A binder for this site on a bacterial ABC transporter ATPase faces a problem of mixed chemistry. Aromatic and aliphatic side chains lie among charged and polar ones, so covering the oily surface risks burying a charge without a partner. The starting binder is a 64-residue miniprotein with two helices. All structures and binding outcomes here are computed by a model, and none is measured.

Target sequence: MLEIKDVSYKVDNRTILSDINLTINKGDTIAIIGPSGSGKSTLFRLISNLISPTQGALYYQQQNYEQINPESLRMDVSYLLQQSDLFETTIADNLAFSAQVRDEHFDKKRAKQLLKAVGLDHYKLDAKVQRLSGGERQRITIARQLMYLPKVLLLDEATSALDTQNRNRVEELIFSLAKQGVAILWITHSKDQSLRRFNKRLHLVDGHIEKEEVLR

Starting binder: MPRGLSEKTRKQIIKQLEKRAKEFEKWLEEYGEKPNPEDDPEAVEKFARYFEIKDLYRLAVKRR

The predicted pose of the binder on its target:
């Protein structure tokens, strides 16, 4: 559970977000919409702990963000990186790195499941990433981040470079994570895409949550 | 030690992480650490990548 209580964010004399209150529960799927300049990216920077609120506080599991180990928080509240950032080694090496830094065994079964979910199960784990296309490298980057599930996952449609087929594939993967209890927050610019799949829409206007629609 | 990564591969990955952290800090200087306008999603991803890189580097060096 993640709580945003009475949060405002101000730069110089300019208020970017004002009086933000939001509770994010296990398995929530929340679409965040609003015009450019409404504060959506600033909200994500706060939730990702990249900036601190000017007023109010954020809590994760009832602990103030200021009292949480930042490494632990970022493992649980994660922004999905969609630009390629692979190490120039094998697919296995890239997918195993999170296990290595956690001193855990590399789960090859999970790695293969994620490769299938992103449409890359035709590659062997020992394939070199240098031979992958840009779009394939992007999907491996996504799979790497999901080797260990966060509790809250943040996505922004504006940073996606995937074609329609692969975007749909990743979308199916992301919503399947919600069924496993992952809370999904997704900034989207299209009312028409997967908005029906979210349980909630947040309408951000001029730094305020103007409307919260429960969709199911 | 480890489970699926050789010491040589681990050292190679650490070196790549150091390079990427240096590139981010150069990017930050070039943009003058300007207060980000409220809706710059590319800056959000850049900062998120930077903190991930720092966390992975710290953990990877400590494990060896």
């Amino acid at each position: 559970m993640l709580e945003i209580k009475d949060v405002s964010y101000k730069v110089d004399n300019r208020t970017i977000l004002s009086d933000i209150n939001l509770t994010i529960n296990k398995g929530d799927t929340i679409a965040i919409i609003g015009p450019s300049g409404s504060g959506k990216s600033t909200l994500f920077r706060l939730i990702s702990n990249l900036i601190s609120p000017t007023q109010g506080a954020l809590y994760y599991q009832q602990q103030n963000y200021e009292q949480i180990n930042p490494e632990s928080l970022r493992m649980d509240v994660s922004y999905l990186l969609q630009q390629s950032d692979l190490f120039e080694t094998t697919i296995a090496d890239n997918l195993a790195f999170s296990a290595q830094v956690r001193d855990e065994h590399f789960d090859k079964k999970r790695a293969k499941q994620l490769l299938k979910a992103v449409g890359l199960d035709h590659y062997k784990l020992d394939a070199k990433v240098q031979r992958l296309s840009g779009g394939e490298r992007q999907r491996i980057t996504i799979a790497r981040q999901l080797m260990y599930l966060p509790k809250v996952l943040l996505l922004d449609e504006a940073t996606s470079a995937l074609d329609t087929q692969n975007r749909n594939r990743v979308e199916e993967l992301i919503f399947s994570l919600a069924k496993q209890g992952v809370a999904i927050l997704w900034i989207t610019h299209s009312k028409d895409q997967s908005l029906r799949r979210f349980n909630k829409r947040l309408h951000l206007v001029d730094g305020h949550i103007e409307k919260e629609e429960v969709l199911r | 030690m480890p489970r699926g990564l050789s010491e040589k591969t681990r050292k190679q990955i650490i070196k790549q992480l150091e390079k990427r952290a240096k590139e981010f800090e150069k990017w930050l200087e070039e943009y003058g650490e300007k207060p980000n306008p409220e809706d710059d999603p590319e800056a959000v991803e850049k900062f998120a990548r930077y903190f991930e890189i720092k966390d992975l580097y710290r953990l990877a060096v400590k494990r060896r």

In the starting model, the binder's first helix rests on target Phe87 and Phe97. Its second runs from target Tyr79 and Leu81, past Leu50, to Glu71 and Val101. Every change below is made to the binder, on the best design so far.

The first variant has methionine in place of Leu5, proline in place of Asn36, serine in place of Asp55 and lysine in place of Leu59. Its predicted hold on the target loosens. It cannot be placed reliably, so only the old contacts offer clues. Serine cannot keep Asp55's salt bridge to target Arg74, and lysine brings a charge to a position that lay against the nonpolar target Val101. Either could be costly.

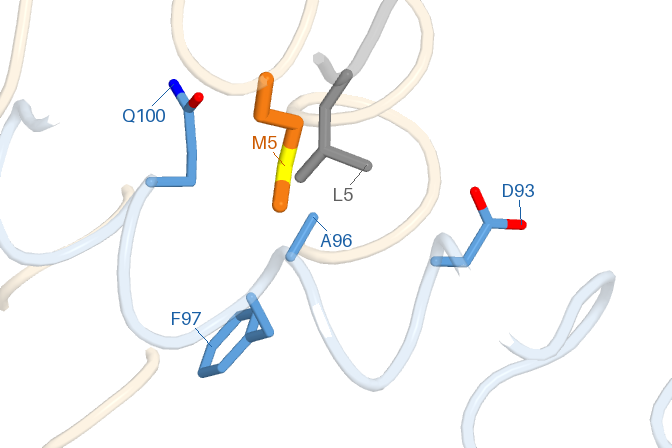
Methionine in place of Leu5 near target Asp93, Phe97 and Gln100, with the old side chain gray, the new one orange and target residues blue. Only one of the repeated predictions is pictured each time, with dashes for its possible hydrogen bonds; the description keeps to bonds found in a majority of the models.

Next come aspartate in place of Leu5, leucine in place of Arg58 and aspartate in place of Ala60. Predicted binding falls relative to the starting design, and the binder's position is uncertain. Leu5 and Ala60 both touched target Phe97, a poor neighbor for carboxylates, while Arg58 paired with target Glu71. The variant plausibly adds charge where it is unwelcome and removes it where it has a partner.

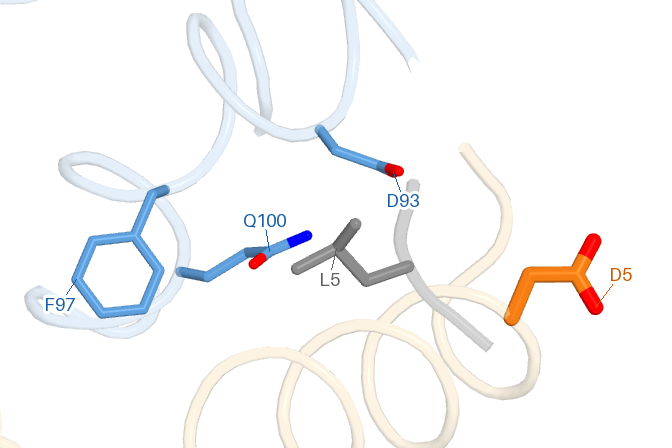
Aspartate in place of Leu5, with target Asp93, Phe97 and Gln100.

Here we examine phenylalanine in place of Leu5, leucine in place of Gln16, threonine in place of Asp39 and leucine in place of Phe51. Modelled binding is diminished, and no dependable complex emerges. Leucine cannot reproduce Gln16's hydrogen bond to the backbone of target Glu88, and it offers less surface than Phe51 did to target Leu50 and Arg74. The contribution of Phe5 cannot be separated out.

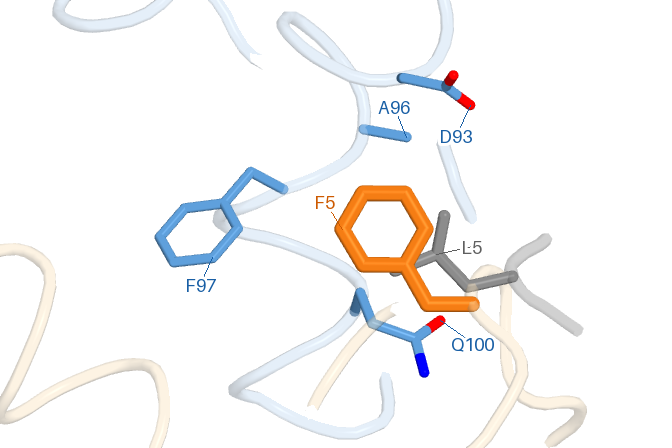
Phenylalanine in place of Leu5, with target Asp93, Phe97 and Gln100.

The predicted effect of serine in place of Met1 and arginine in place of Asn36 is positive. Neither loop position touches the target steadily before or after, and some contacts elsewhere disappear, so the interface does not explain the gain. Both changes are carried forward.

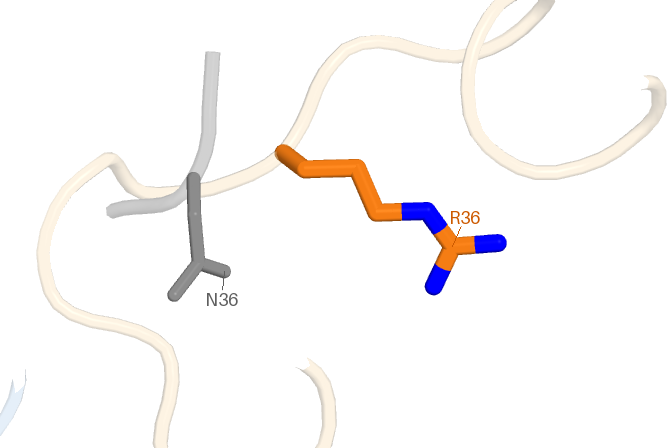
Arginine in place of Asn36, with no target residue near enough to draw.

Once we introduce serine in place of Leu5, phenylalanine in place of Ile13, tyrosine in place of Val44 and phenylalanine in place of Arg49, the binder is predicted to be weaker. Its placement is unresolved. Arg49 supplied a salt bridge to target Asp85 and a hydrogen bond to the backbone of target Gln83, both beyond phenylalanine. The rings at 13 and 44 may also crowd spaces that smaller side chains occupied.

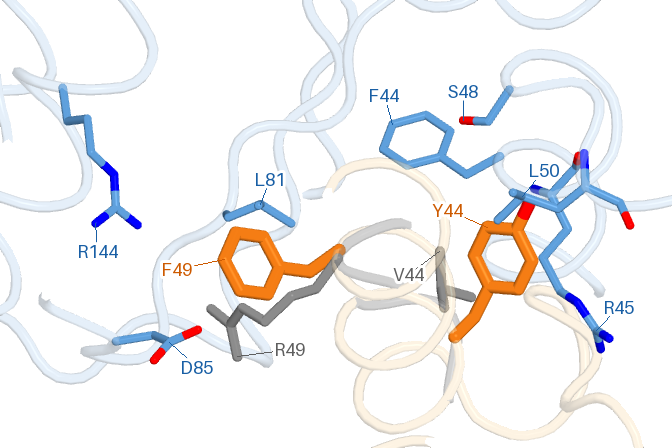
Tyrosine in place of Val44 and phenylalanine in place of Arg49, overlaid on the earlier pose near target Arg45, Leu81 and Asp85.

With alanine in place of Gly4, leucine in place of Phe24 and tyrosine in place of Leu59, the modelled hold loosens. Position 4 trades a backbone hydrogen bond to target Asp103 for contact with target Gln100, and position 24 stays clear of the target. Tyr59 reaches target Met75 as well as Val101, but broader contact does not ensure a better design.

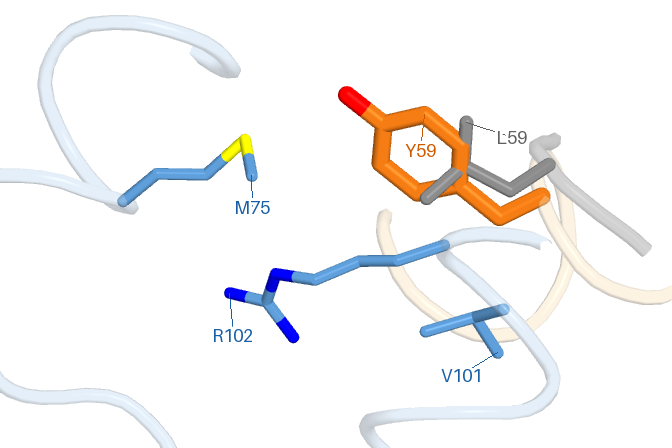
Tyrosine in place of Leu59, with target Met75, Val101 and Arg102.

Another variant pairs glutamine in place of Tyr31 with tyrosine in place of Leu59. Predicted binding drops sharply, and the model finds no trustworthy arrangement. Tyr31 had no steady target contact, so any cost of replacing it may arise within the binder's fold. Both variants containing Tyr59 lose ground, which casts suspicion on that ring without isolating its effect.

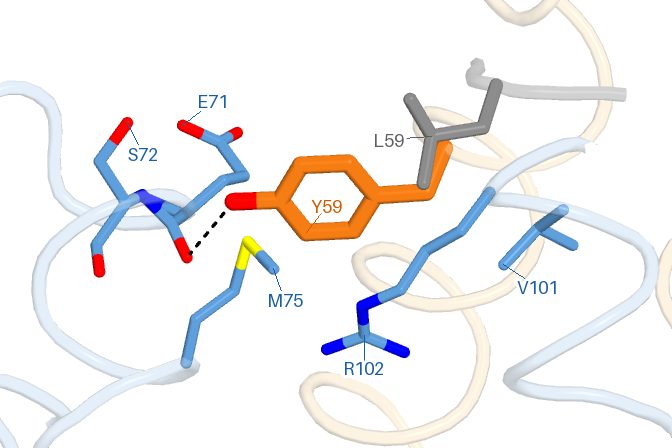
Tyrosine in place of Leu59, with target Glu71, Met75 and Val101.

Now consider alanine in place of Gly4, tyrosine in place of Leu5, valine in place of Ala48 and serine in place of Arg63. Computed binding is enhanced, and the binder shifts on the target. Where Leu5 touched only target Gln100, Tyr5 lies against Asp93, Ala96, Phe97 and Gln100 and hydrogen bonds to the backbone of Asp93. A ring with a polar tip suits such a mixed surface. Ala4 meets target Ala99, Gln100 and Phe106, and Val48 extends its predecessor's contact with target Tyr79 to Arg45, Leu50 and Leu81. Ser63 gives up a salt bridge to target Asp103 for a hydrogen bond to Gln100. All four changes are kept, and they share the credit.

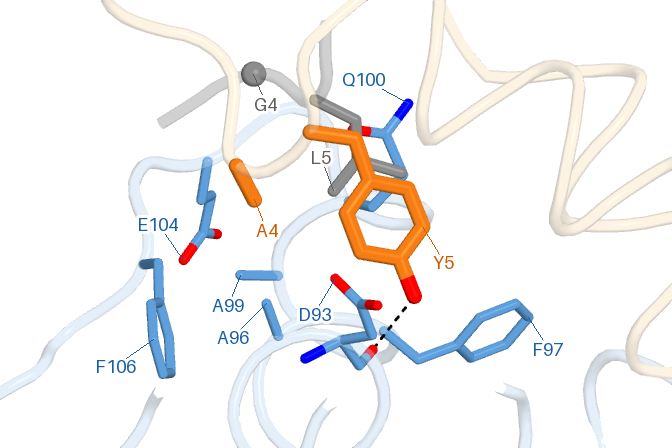
Tyrosine in place of Leu5 and alanine in place of Gly4, with target Asp93, Phe97, Gln100 and Phe106.

The predicted effect of valine in place of Ile53 and arginine in place of Lys62 is about neutral. Position 53 has no steady target contact in either form, and arginine preserves lysine's salt bridge to target Glu71. These conservative changes are not retained.

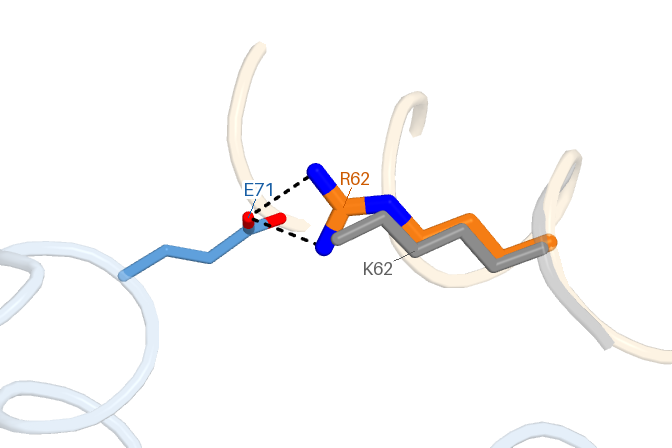
Arginine in place of Lys62, with target Glu71.

After we put valine in place of Pro37, serine in place of Glu45 and lysine in place of Ile53, the binder is expected to be much weaker. No bound arrangement is convincing. Pro37 only grazed target Arg45, and binder Glu45 only grazed target Leu81 and Gln83, so lost contacts hardly account for this. Replacing a proline and adding a charge might disturb the binder's own shape.

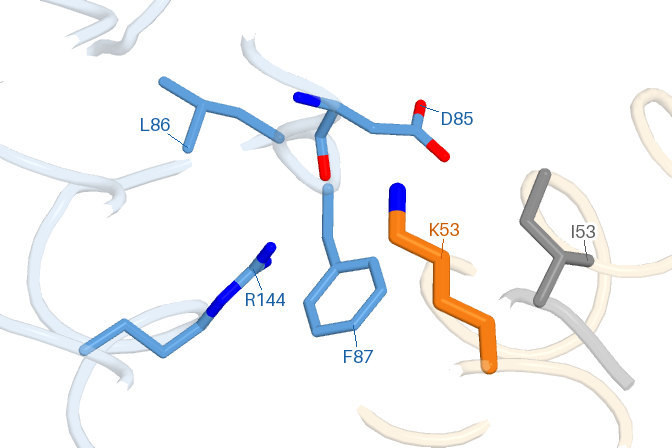
Lysine in place of Ile53, overlaid on the earlier pose near target Asp85, Phe87 and Arg144.

With asparagine in place of Arg3, isoleucine in place of Pro37 and methionine in place of Leu56, the predicted hold tightens. Positions 3 and 37 remain at the fringe of the interface. Met56 touches target Phe87 and Phe97 just as leucine did, though its flexible, sulfur-bearing chain may fit the rings better. Binder Ala4 also gains a backbone hydrogen bond to target Gln100. The cause is not isolated, and all three changes go forward.

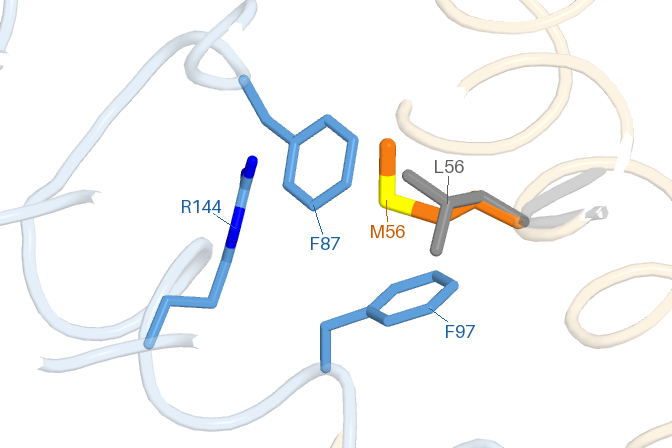
Methionine in place of Leu56, with target Phe87, Phe97 and Arg144.

The next variant carries glutamate in place of Leu17, tyrosine in place of Phe24, phenylalanine in place of Val48 and threonine in place of Phe51. Modelled binding falls steeply, leaving the binder without a well-defined position. Glutamate puts a charge where Leu17 met target Phe87. Phenylalanine may be too large for the space Val48 filled beside target Tyr79 and Leu81, while threonine offers little to cover target Leu50.

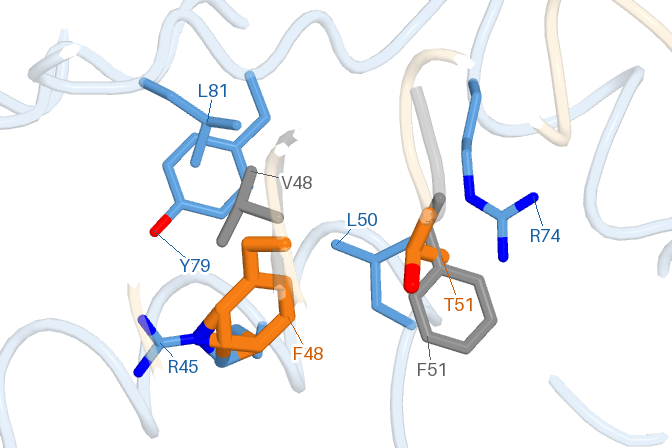
Phenylalanine in place of Val48 and threonine in place of Phe51, with target Leu50, Tyr79 and Leu81.

Here we test glycine in place of Ala4, leucine in place of Tyr5, asparagine in place of Arg36 and arginine in place of Ser63. Predicted binding is diminished. All four restore starting residues. Gly4 merely brushes target Phe106, Leu5 loses tyrosine's hydrogen bonds and its contact with target Phe97, and Arg63 lacks serine's bond to target Gln100. This supports the value of Ala4, Tyr5 and Ser63 as a group, although position 36 changes too.

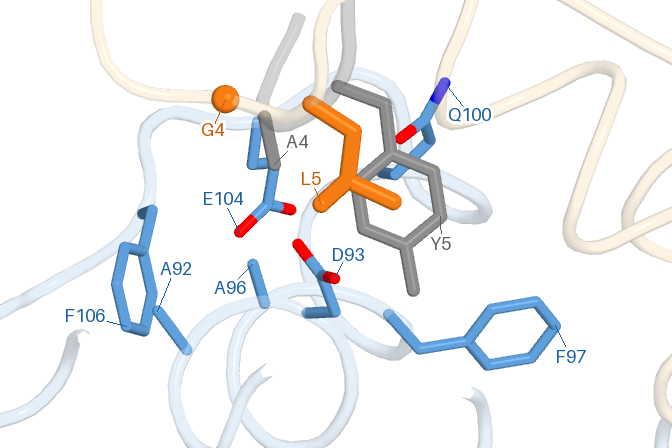
Leucine in place of Tyr5 and glycine in place of Ala4, with target Asp93, Phe97, Gln100 and Phe106.

The computed effect of aspartate in place of Lys26, valine in place of Pro35 and glycine in place of Val44 is positive. The first two positions make no steady target contact, and Gly44 only skims target Arg45, much as valine did. Elsewhere, binder Pro2 gains a backbone hydrogen bond with target His105, and binder Phe47 reaches target Leu50. The benefit may therefore come indirectly, from a small adjustment in fit. These changes are kept.

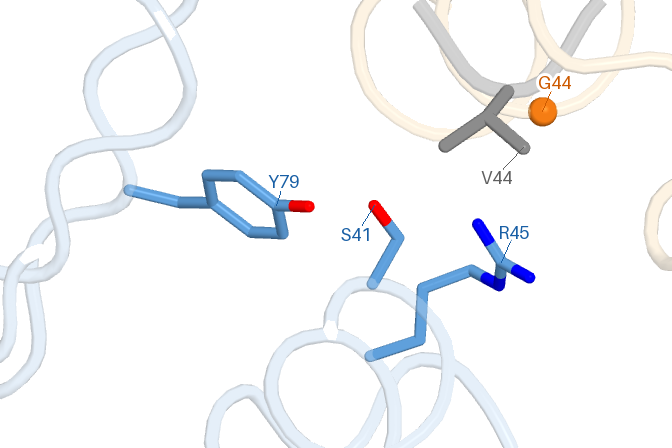
Glycine in place of Val44, with target Ser41, Arg45 and Tyr79.

Once lysine in place of Pro2, proline in place of Ala4 and histidine in place of Phe51 are introduced, the binder is predicted to be neither tighter nor weaker. Pro4 retains contact with target Ala99, Gln100 and Phe106, and His51 still covers target Leu50. Backbone hydrogen bonds at positions 2 and 4 disappear, perhaps offset by a new bond from Tyr5 to the backbone of target Phe97. The best design so far stands.

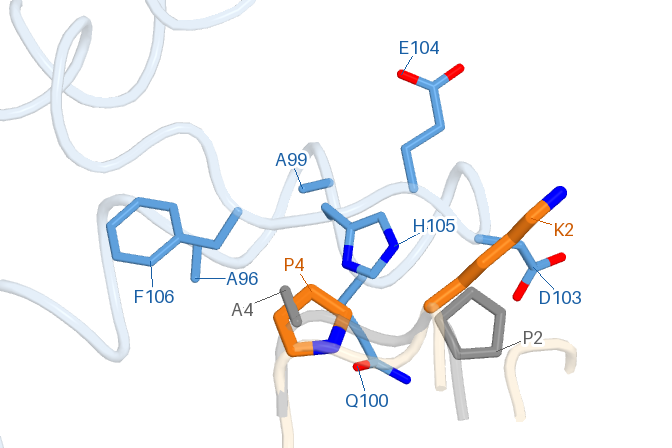
Proline in place of Ala4 and lysine in place of Pro2, with target Gln100, Glu104, His105 and Phe106.

With lysine in place of Pro2 and methionine in place of Arg20, the modelled hold is essentially unchanged. Lys2 loses the backbone bond to target His105, and Met20 rests against target Asp85 where arginine formed a salt bridge. New contacts from the first helix to target Phe87 and Phe97 may compensate. Neither lost bond appears essential, and neither change is adopted.

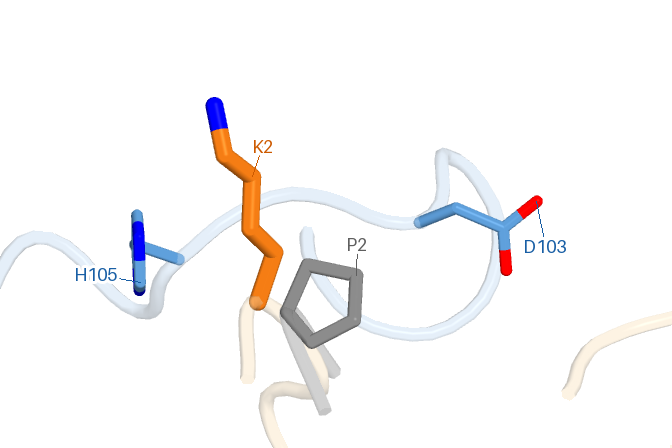
Lysine in place of Pro2, with target Asp103 and His105.

We turn to lysine in place of Pro2, glutamine in place of Ile37, phenylalanine in place of Ala60 and isoleucine in place of Ser63. Predicted binding is far lower. Gln37 gains hydrogen bonds to target Asp12 and Arg14, and Phe60 spreads from target Phe97 to Gln100 and Val101. However, Ile63 cannot keep serine's bond to target Gln100, and binder Phe47 loses contact with target Arg45 and Ile51. Since Lys2 appeared in two neutral variants, bulk at 60 and 63 is a likelier cause, possibly by disturbing the fit.

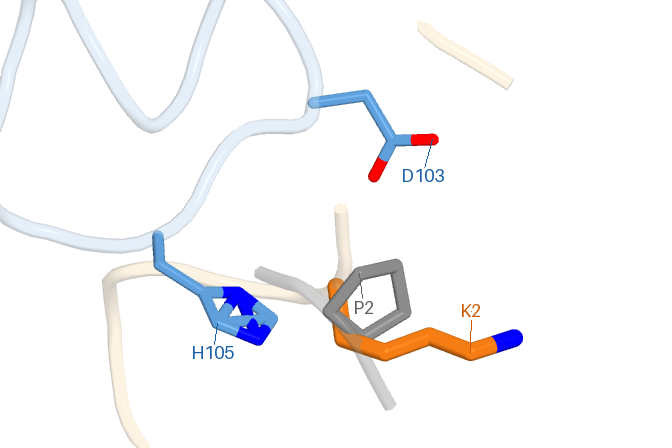
Lysine in place of Pro2, with target Asp103 and His105.

The best design overall is the variant that introduced Asp26, Val35 and Gly44. It also inherits Ser1, Asn3, Ala4, Tyr5, Arg36, Ile37, Val48, Met56 and Ser63. It is predicted to bind far better than the starting design, and its interface is modelled with confidence.

Final binder: SPNAYSEKTRKQIIKQLEKRAKEFEDWLEEYGEKVRIEDDPEAGEKFVRYFEIKDMYRLAVKSR

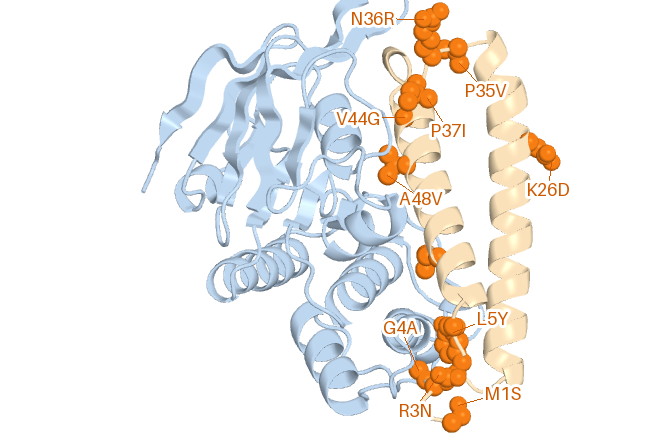
The final complex, with the target pale blue, the binder pale orange and side chains that differ from the start as orange spheres.

The predictions favor a binder that covers two nonpolar patches. Target Phe87 and Phe97 take aliphatic side chains at binder positions 13, 17, 56 and 60, with leucine at 59 against neighboring Met75 and Val101. Target Leu50, Tyr79 and Leu81 take valine at 48, and Leu50 also takes rings at 47 and 51. Around target Gln100, the favored combination is a compact residue at 4, tyrosine at 5 and serine at 63.

At the polar edges, the favored design pairs binder Arg49 with target Asp85, Asp55 with target Arg74, and Arg58 with target Glu71. Because changes were tested in groups, the warnings are inferences: avoid carboxylates against the target's phenylalanines, large rings at 48, 59 and 60, and the removal of those charge pairs.